User: I have a nanobody designed against the bacterial mRNA interferase YafQ. How does it sit on its target?

Target: MLIIQTTKQFEKDYKKIFKSGQKDMEKIKKIMTQLANSEQLEEKHRDHILIGNHIGRRECHIESDWLLIYRFIDEDKIRFERTGSHSELFS

Starting nanobody: QVQLVESGGGLVQAGGSLRLSCAASGSTISHFILGWYRQAPGKQREVVATSSISGSTDYADSVKGRFTISRDNDKNTVDLQMNNLKPEDTADYYCRADDFFGLSDDGDYWGQGTQVTVSS

Backbone model:
């Protein structure tokens, strides 16, 4: 299992979604666990690299408009950086 | 599986200081929210201080400015420096590792506690 890091903004993003009560948090927990174990996600999660201003970051879809932004650091770490809707993360 | 062992409790006079330490074993706690909780006789257990994965800290209003939580993921420890202790700080103090993100499937871990008594 990779060493897990988070950003302060990720923790805020996560808590906002959790407190809303509108999302099944088990979905994001499962994806984060799969990524931390270096598992390849199913195609429906559309896991891919980001380009442009987001070089080095990756994006996957928890749901159609529920995104997870993360990166691999060195050979042994994963950092979760953002989560939320496309408009919240890329507006 | 994670085991948490607290130490550093004892009897201290008001205005004094203590440092509580929580050592974890079994697996890394780097992906847990770590915290110190306390329970005074006849009261419900309450949060004293927490340290998030990102290193953000939060404190109960009653201890702000007097207590400092620190975590060391490399040593697998979380400490609570308690300064300017008051009789109302008398309680059993518990270390907690909270699997808030659900990454280990193990839920929460608690230590067995350490007693702090502050005499007037």
């Amino acid at each position: 299992m990779l060493i897990i890091q988070t950003t302060k903004q990720f923790e805020k993003d996560y808590k906002k979604i959790f407190k809303s009560g509108q999302k099944d948090m088990e979905k994001i927990k499962k994806i984060m666990t799969q990524l931390a174990n270096s598992e390849q996600l199913e195609e429906k999660h559309r896991d891919h690299i980001l380009i442009g201003n987001h070089i080095g970051r990756r994006e996957c879809h928890i749901e159609s408009d529920w995104l997870l932004i993360y990166r691999f650091i060195d050979e042994d770490k994963i950092r979760f950086e953002r989560t939320g809707s496309h408009s919240e993360l890329f507006s | 599986q994670v085991q948490l062992v607290e130490s550093g409790g004892g009897l201290v006079q008001a205005g004094g200081s203590l440092r509580l330490s929580c050592a974890a074993s079994g697996s890394t706690i780097s992906h847990f929210i770590l915290g110190w909780y306390r329970q005074a006789p006849g009261k419900q257990r309450e949060v004293v201080a927490t340290s998030s994965i990102s290193g953000s800290t939060d404190y109960a209003d009653s201890v702000k400015g007097r207590f400092t939580i620190s975590r060391d993921n490399d040593k697998n420890t979380v400490d609570l420096q308690m300064n300017n202790l008051k009789p109302e700080d008398t309680a059993d103090y518990y270390c907690r590792a909270d699997d808030f993100f659900g990454l280990s499937d193990d839920g929460d871990y608690w230590g067995q506690g350490t007693q702090v008594t502050v005499s007037s």

Reply: All structures and binding effects here are computed predictions, not laboratory measurements. Numbering is sequential along each chain rather than by an antibody scheme.

The binder's CDR3 loop covers a hydrophobic patch: F100 lies against target Y14 and F18, F101 against F10, Y14 and M32, and L103 against I4 and M32. In CDR2, S52 and S54 hydrogen-bond to E11 on a target helix, while I53 meets target Q5. In CDR1, H31 rests on I4 in a target strand. This design is our first reference, and any mutant that ranks better replaces it.

User: What do the binder changes T28Y and L103W do?

Reply: The mutant ranks worse, so the reference stays. T28 in CDR1 has no steady target contact, while L103 touches target I4 and M32. With both replaced, the model cannot place the binder confidently. Tryptophan may be too bulky, but this pair does not isolate its effect.

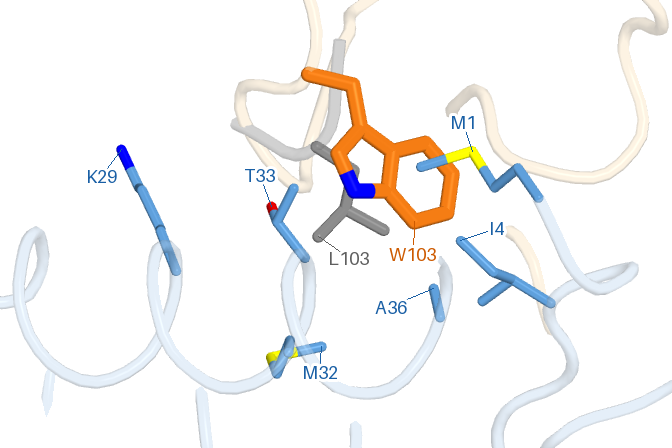
L103W laid onto the reference pose near target I4 and M32, with the old side chain gray, the new one orange and target residues blue. Here and below, any dashes link polar atoms that lie close in one sampled model; the description keeps to bonds found in a majority of the models.

User: And L103W with D105P?

Reply: Predicted binding is again weaker. Binder D105 has no lasting contact to lose, though proline could restrict CDR3's shape. No reliable pose emerges, and suspicion falls on the tryptophan that both mutants share.

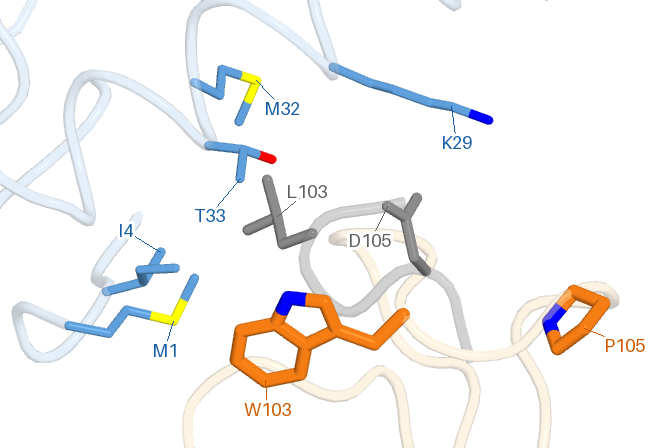
L103W and D105P laid onto the reference pose near target I4, K29 and M32.

User: What about I53P with L103I?

Reply: This mutant scores above the reference, and both changes carry forward. I103 keeps leucine's contacts with target I4 and M32 and adds a backbone hydrogen bond to T33. P53 gives up the contact with target Q5 and only grazes T6 and E11. Proline may steady CDR2, or isoleucine may seat CDR3 better; neither can take the credit alone.

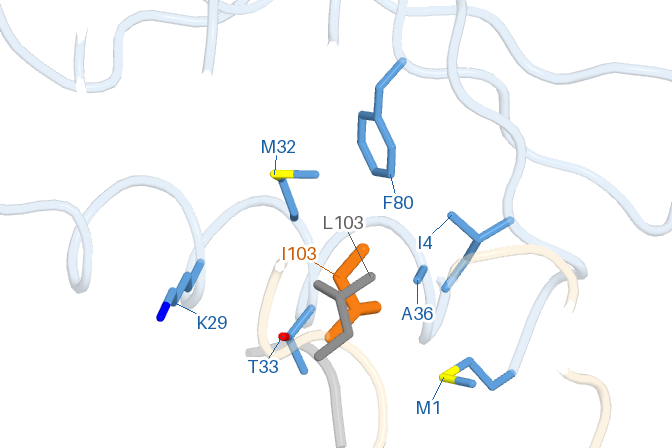
L103I among target I4, M32, T33 and F80.

User: What happens with F101H?

Reply: It is far less likely to bind, by the model. In the reference, F101 nestles against target F10 and Y14, whereas the mutant has no dependable placement. Histidine is smaller and more polar, which probably makes it a poor partner for those aromatic rings.

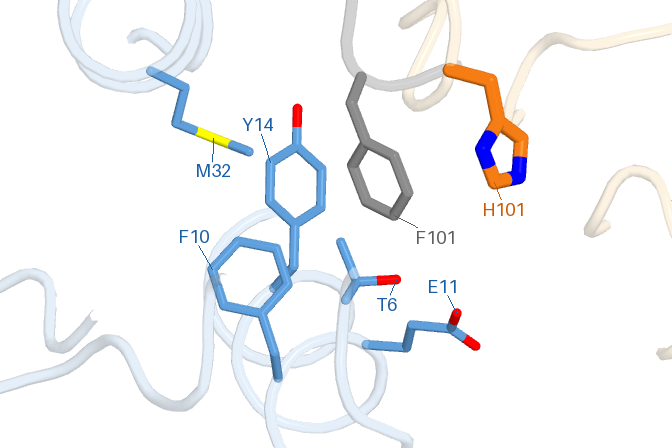
F101H beside target F10, E11, Y14 and M32.

User: How do T28Y and S52T fare together?

Reply: They rank about level with the reference, so neither is adopted here. Y28 reaches target I3, where threonine has no steady contact, and T52 preserves serine's hydrogen bond to target E11. An added contact does not necessarily improve a design.

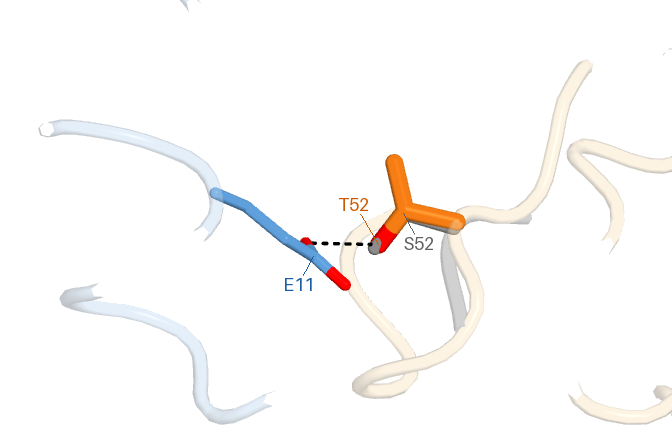
S52T next to target E11.

User: And S30I with S54L?

Reply: Predicted binding is far weaker. Binder S30 only brushes target I3 and I4, but S54 fits against T7 and K8 and bonds to E11 through both backbone and side chain. The mutant's pose is uncertain. Leucine is larger and lacks a hydroxyl, making it the likelier cause, though S30I may contribute.

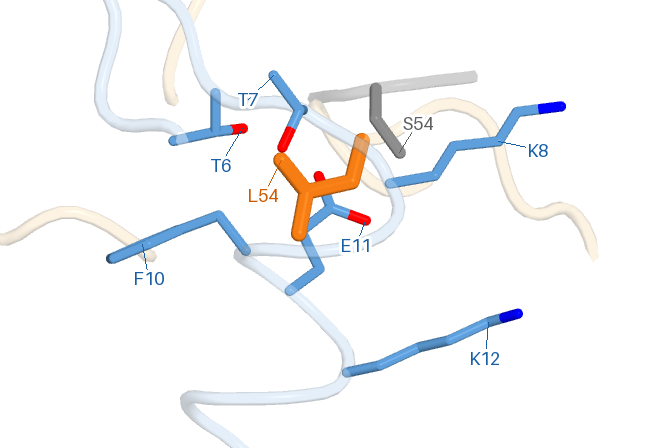
S54L laid onto the reference pose near target T7, K8 and E11.

User: What does S54T do alone?

Reply: It ranks far worse. Threonine retains a hydroxyl that could bond to target E11, yet the model finds no convincing arrangement. I infer that the space beside target T7 and K8, or the local loop shape, cannot accommodate the extra methyl group.

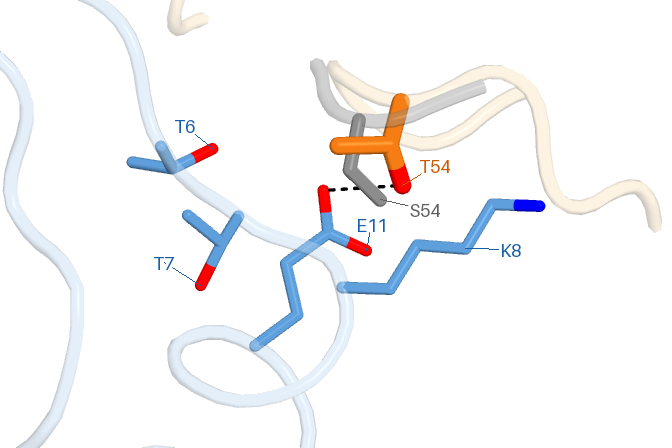
S54T beside target T6, T7, K8 and E11.

User: What about H31Y with I103F?

Reply: The mutant is predicted to bind better and becomes the reference. Y31 rests on target I4 as histidine does. F103 loses the backbone bond to target T33 but keeps I4 and M32 and extends to F80, while binder F101 gains contact with target E11. The phenyl ring plausibly fills the hydrophobic patch more completely, although Y31 may share in the gain.

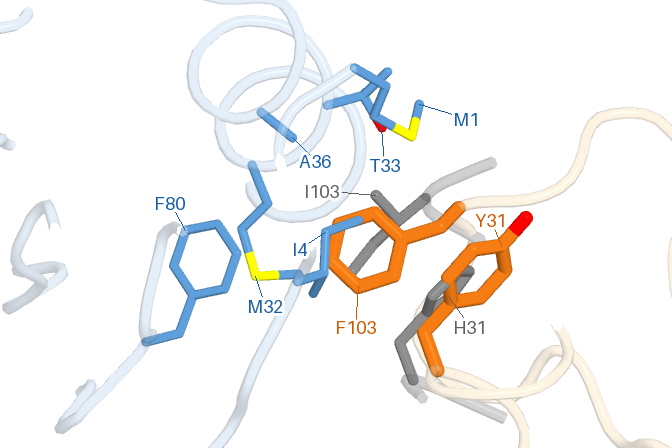
I103F and H31Y with target I4, M32, T33 and F80.

User: How about S54R with F103H?

Reply: That pair scores far below the reference, with no trustworthy pose. Arginine puts a long, positive side chain where serine bonds to target E11, close to the positive K8. Histidine brings polarity to target I4, M32 and F80. Either could account for the drop.

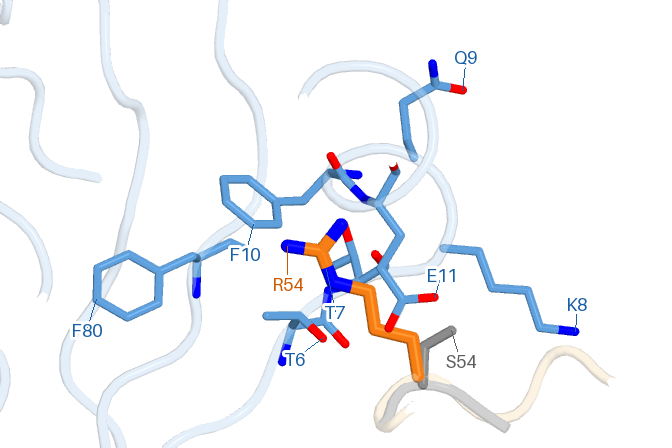
S54R laid onto the reference pose near target T7, K8 and E11.

User: And F103W by itself?

Reply: By the model, it is much less likely to bind. F103 fits against target I4, M32 and F80, but with tryptophan the binder cannot be positioned reliably. Both residues are aromatic, so this isolated change suggests a limit on size or shape.

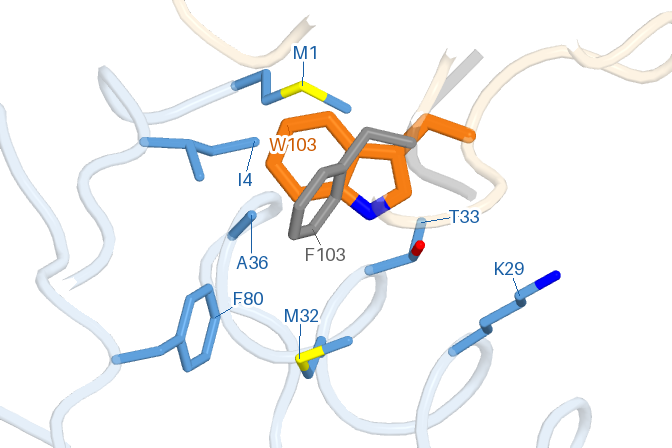
F103W laid onto the reference pose among target I4, M32, A36 and F80.

User: What do S56D and F103L do?

Reply: Together they rank far worse. Binder S56 lightly touches target K8 and E11; D56 forms a salt bridge with K8 but puts its negative charge near E11. L103 keeps target I4 and M32 and loses F80. Elsewhere, binder S30 gains a hydrogen bond to the backbone of target I4, F101 trades target E11 for T6, and S54 loses target T7. Charge repulsion, a less filled patch or both may outweigh the new contacts.

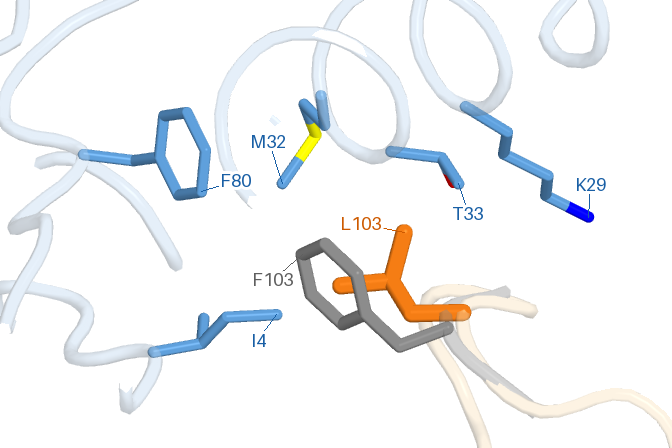
F103L among target I4, M32 and F80.

User: What about S30W with S54Y?

Reply: The mutant is predicted to bind far worse, and its placement is unresolved. S30 only skims target I4, whereas S54 sits closely against T7, K8 and E11. Crowding by tyrosine would fit the other results at position 54, but the tryptophan's share is unknown.

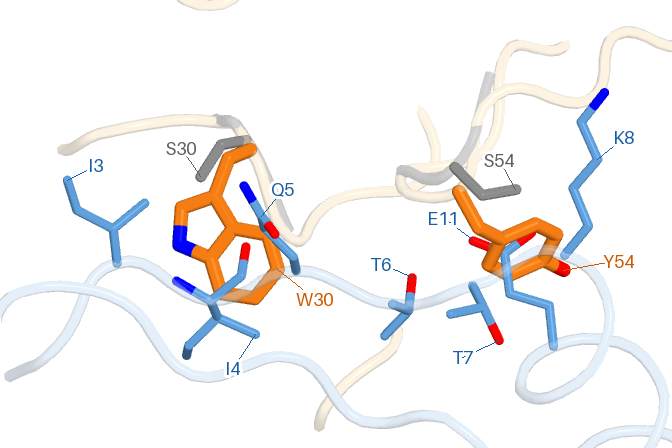
S54Y and S30W laid onto the reference pose near target I4, T7, K8 and E11.

User: And P53I with F101L?

Reply: Predicted binding is much weaker, and no clear pose emerges. P53 makes only glancing contact with target T6 and E11, so restoring isoleucine may mainly affect loop shape. Leucine removes the ring that meets target F10, E11 and Y14. That loss could explain the result, as with F101H, but it is not isolated here.

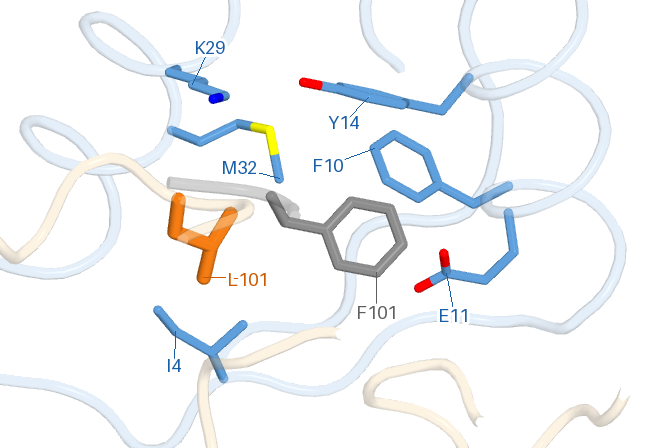
F101L beside target F10, E11, Y14 and M32.

User: What does G102P do?

Reply: It scores far below the reference. Binder G102 hardly touches target K29 and T33, and the mutant has no reliable pose, so contacts explain little. Glycine may permit a backbone bend that positions F101 and F103 and that proline cannot adopt.

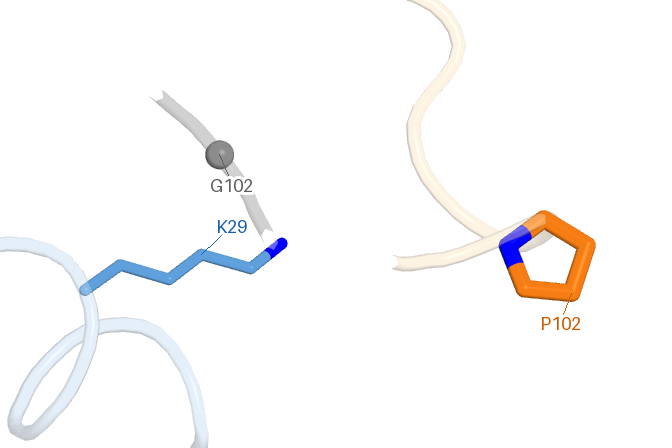
G102P laid onto the reference pose near target K29.

User: What about S52T alone?

Reply: This mutant ranks better and becomes the reference. T52 keeps the hydrogen bond to target E11 and also presses against that residue, plausibly thanks to its added methyl group. The earlier level result includes T28Y and lacks Y31 and F103, so either difference could matter.

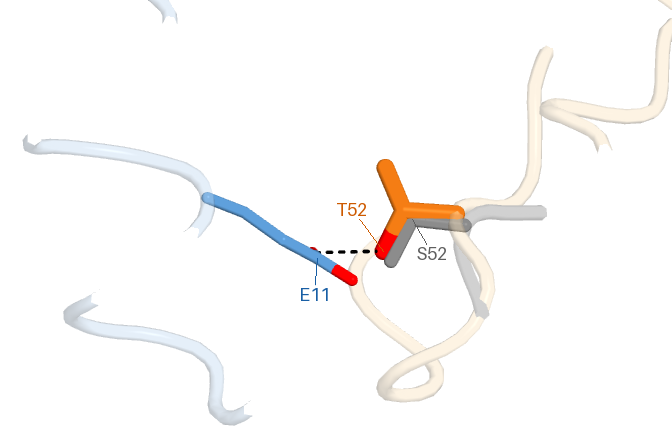
S52T beside target E11.

User: How do T28Y and F103W fare?

Reply: They leave the nanobody far less likely to bind, by the model. T28 has no steady contact, F103 meets target I4, M32 and F80, and the mutant cannot be placed with confidence. F103W alone gives a similar drop, so it is the probable cause.

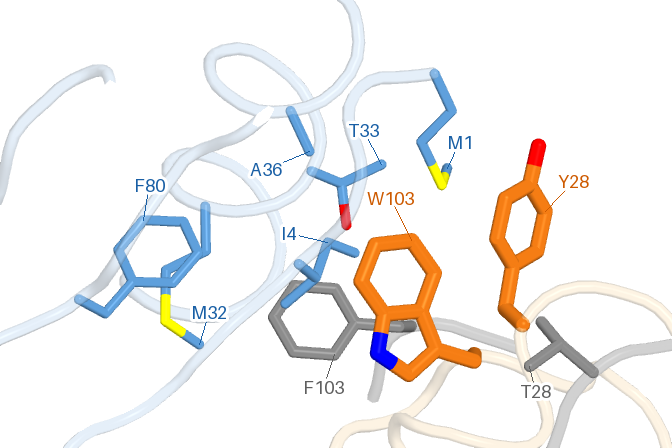
F103W and T28Y laid onto the reference pose with target I4, M32 and F80.

User: And F103W with S104V?

Reply: Predicted binding is far weaker. W103 touches target I4, T6 and M32 but not F80, and binder F101 loses target F10. Position 104 has no steady contact as serine or valine. Binder D106 gains a salt bridge to target K29 while approaching the like-charged E26. The larger ring may be disturbing the neighbouring aromatic contacts, though valine could also alter the loop.

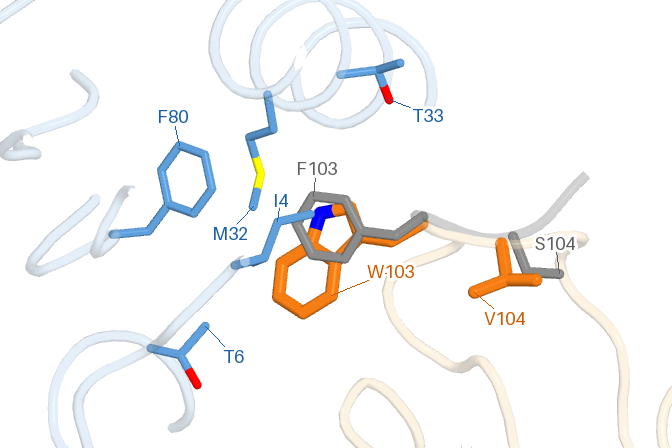
F103W and S104V with target I4, T6, M32 and F80.

User: Which design is best overall?

Reply: It is the reference carrying H31Y, S52T, I53P and L103F, the last reached by way of isoleucine. It ranks far better than the start, and its predicted interface is moderately confident.

Final nanobody: QVQLVESGGGLVQAGGSLRLSCAASGSTISYFILGWYRQAPGKQREVVATSTPSGSTDYADSVKGRFTISRDNDKNTVDLQMNNLKPEDTADYYCRADDFFGFSDDGDYWGQGTQVTVSS

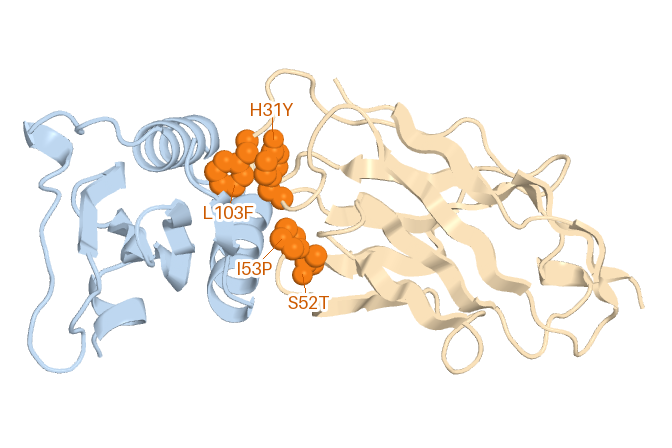
The whole final complex, with the target pale blue, the binder pale orange and side chains that differ from the start as orange spheres.

User: What does this target want from a binder?

Reply: The predictions favor phenyl rings in CDR3 over the target's hydrophobic surface: F101 against F10, E11 and Y14, and F103 against I4, M32 and F80, with a flexible G102 between them. Binder F100 covers target Y14, K15 and F18, though no mutant tests it.

Around target E11, they favor small hydroxyl side chains, with threonine at binder position 52 and specifically serine at 54. Binder P53 and Y31, the latter on target I4, belong to the favored combination, but neither is assessed alone.

The predictions argue against anything larger than serine at 54, histidine at 101, proline at 102 and tryptophan at 103. With less certainty, because they come paired with other changes, they also disfavor leucine at 101, histidine or leucine at 103, and a negative charge at 56 beside target E11.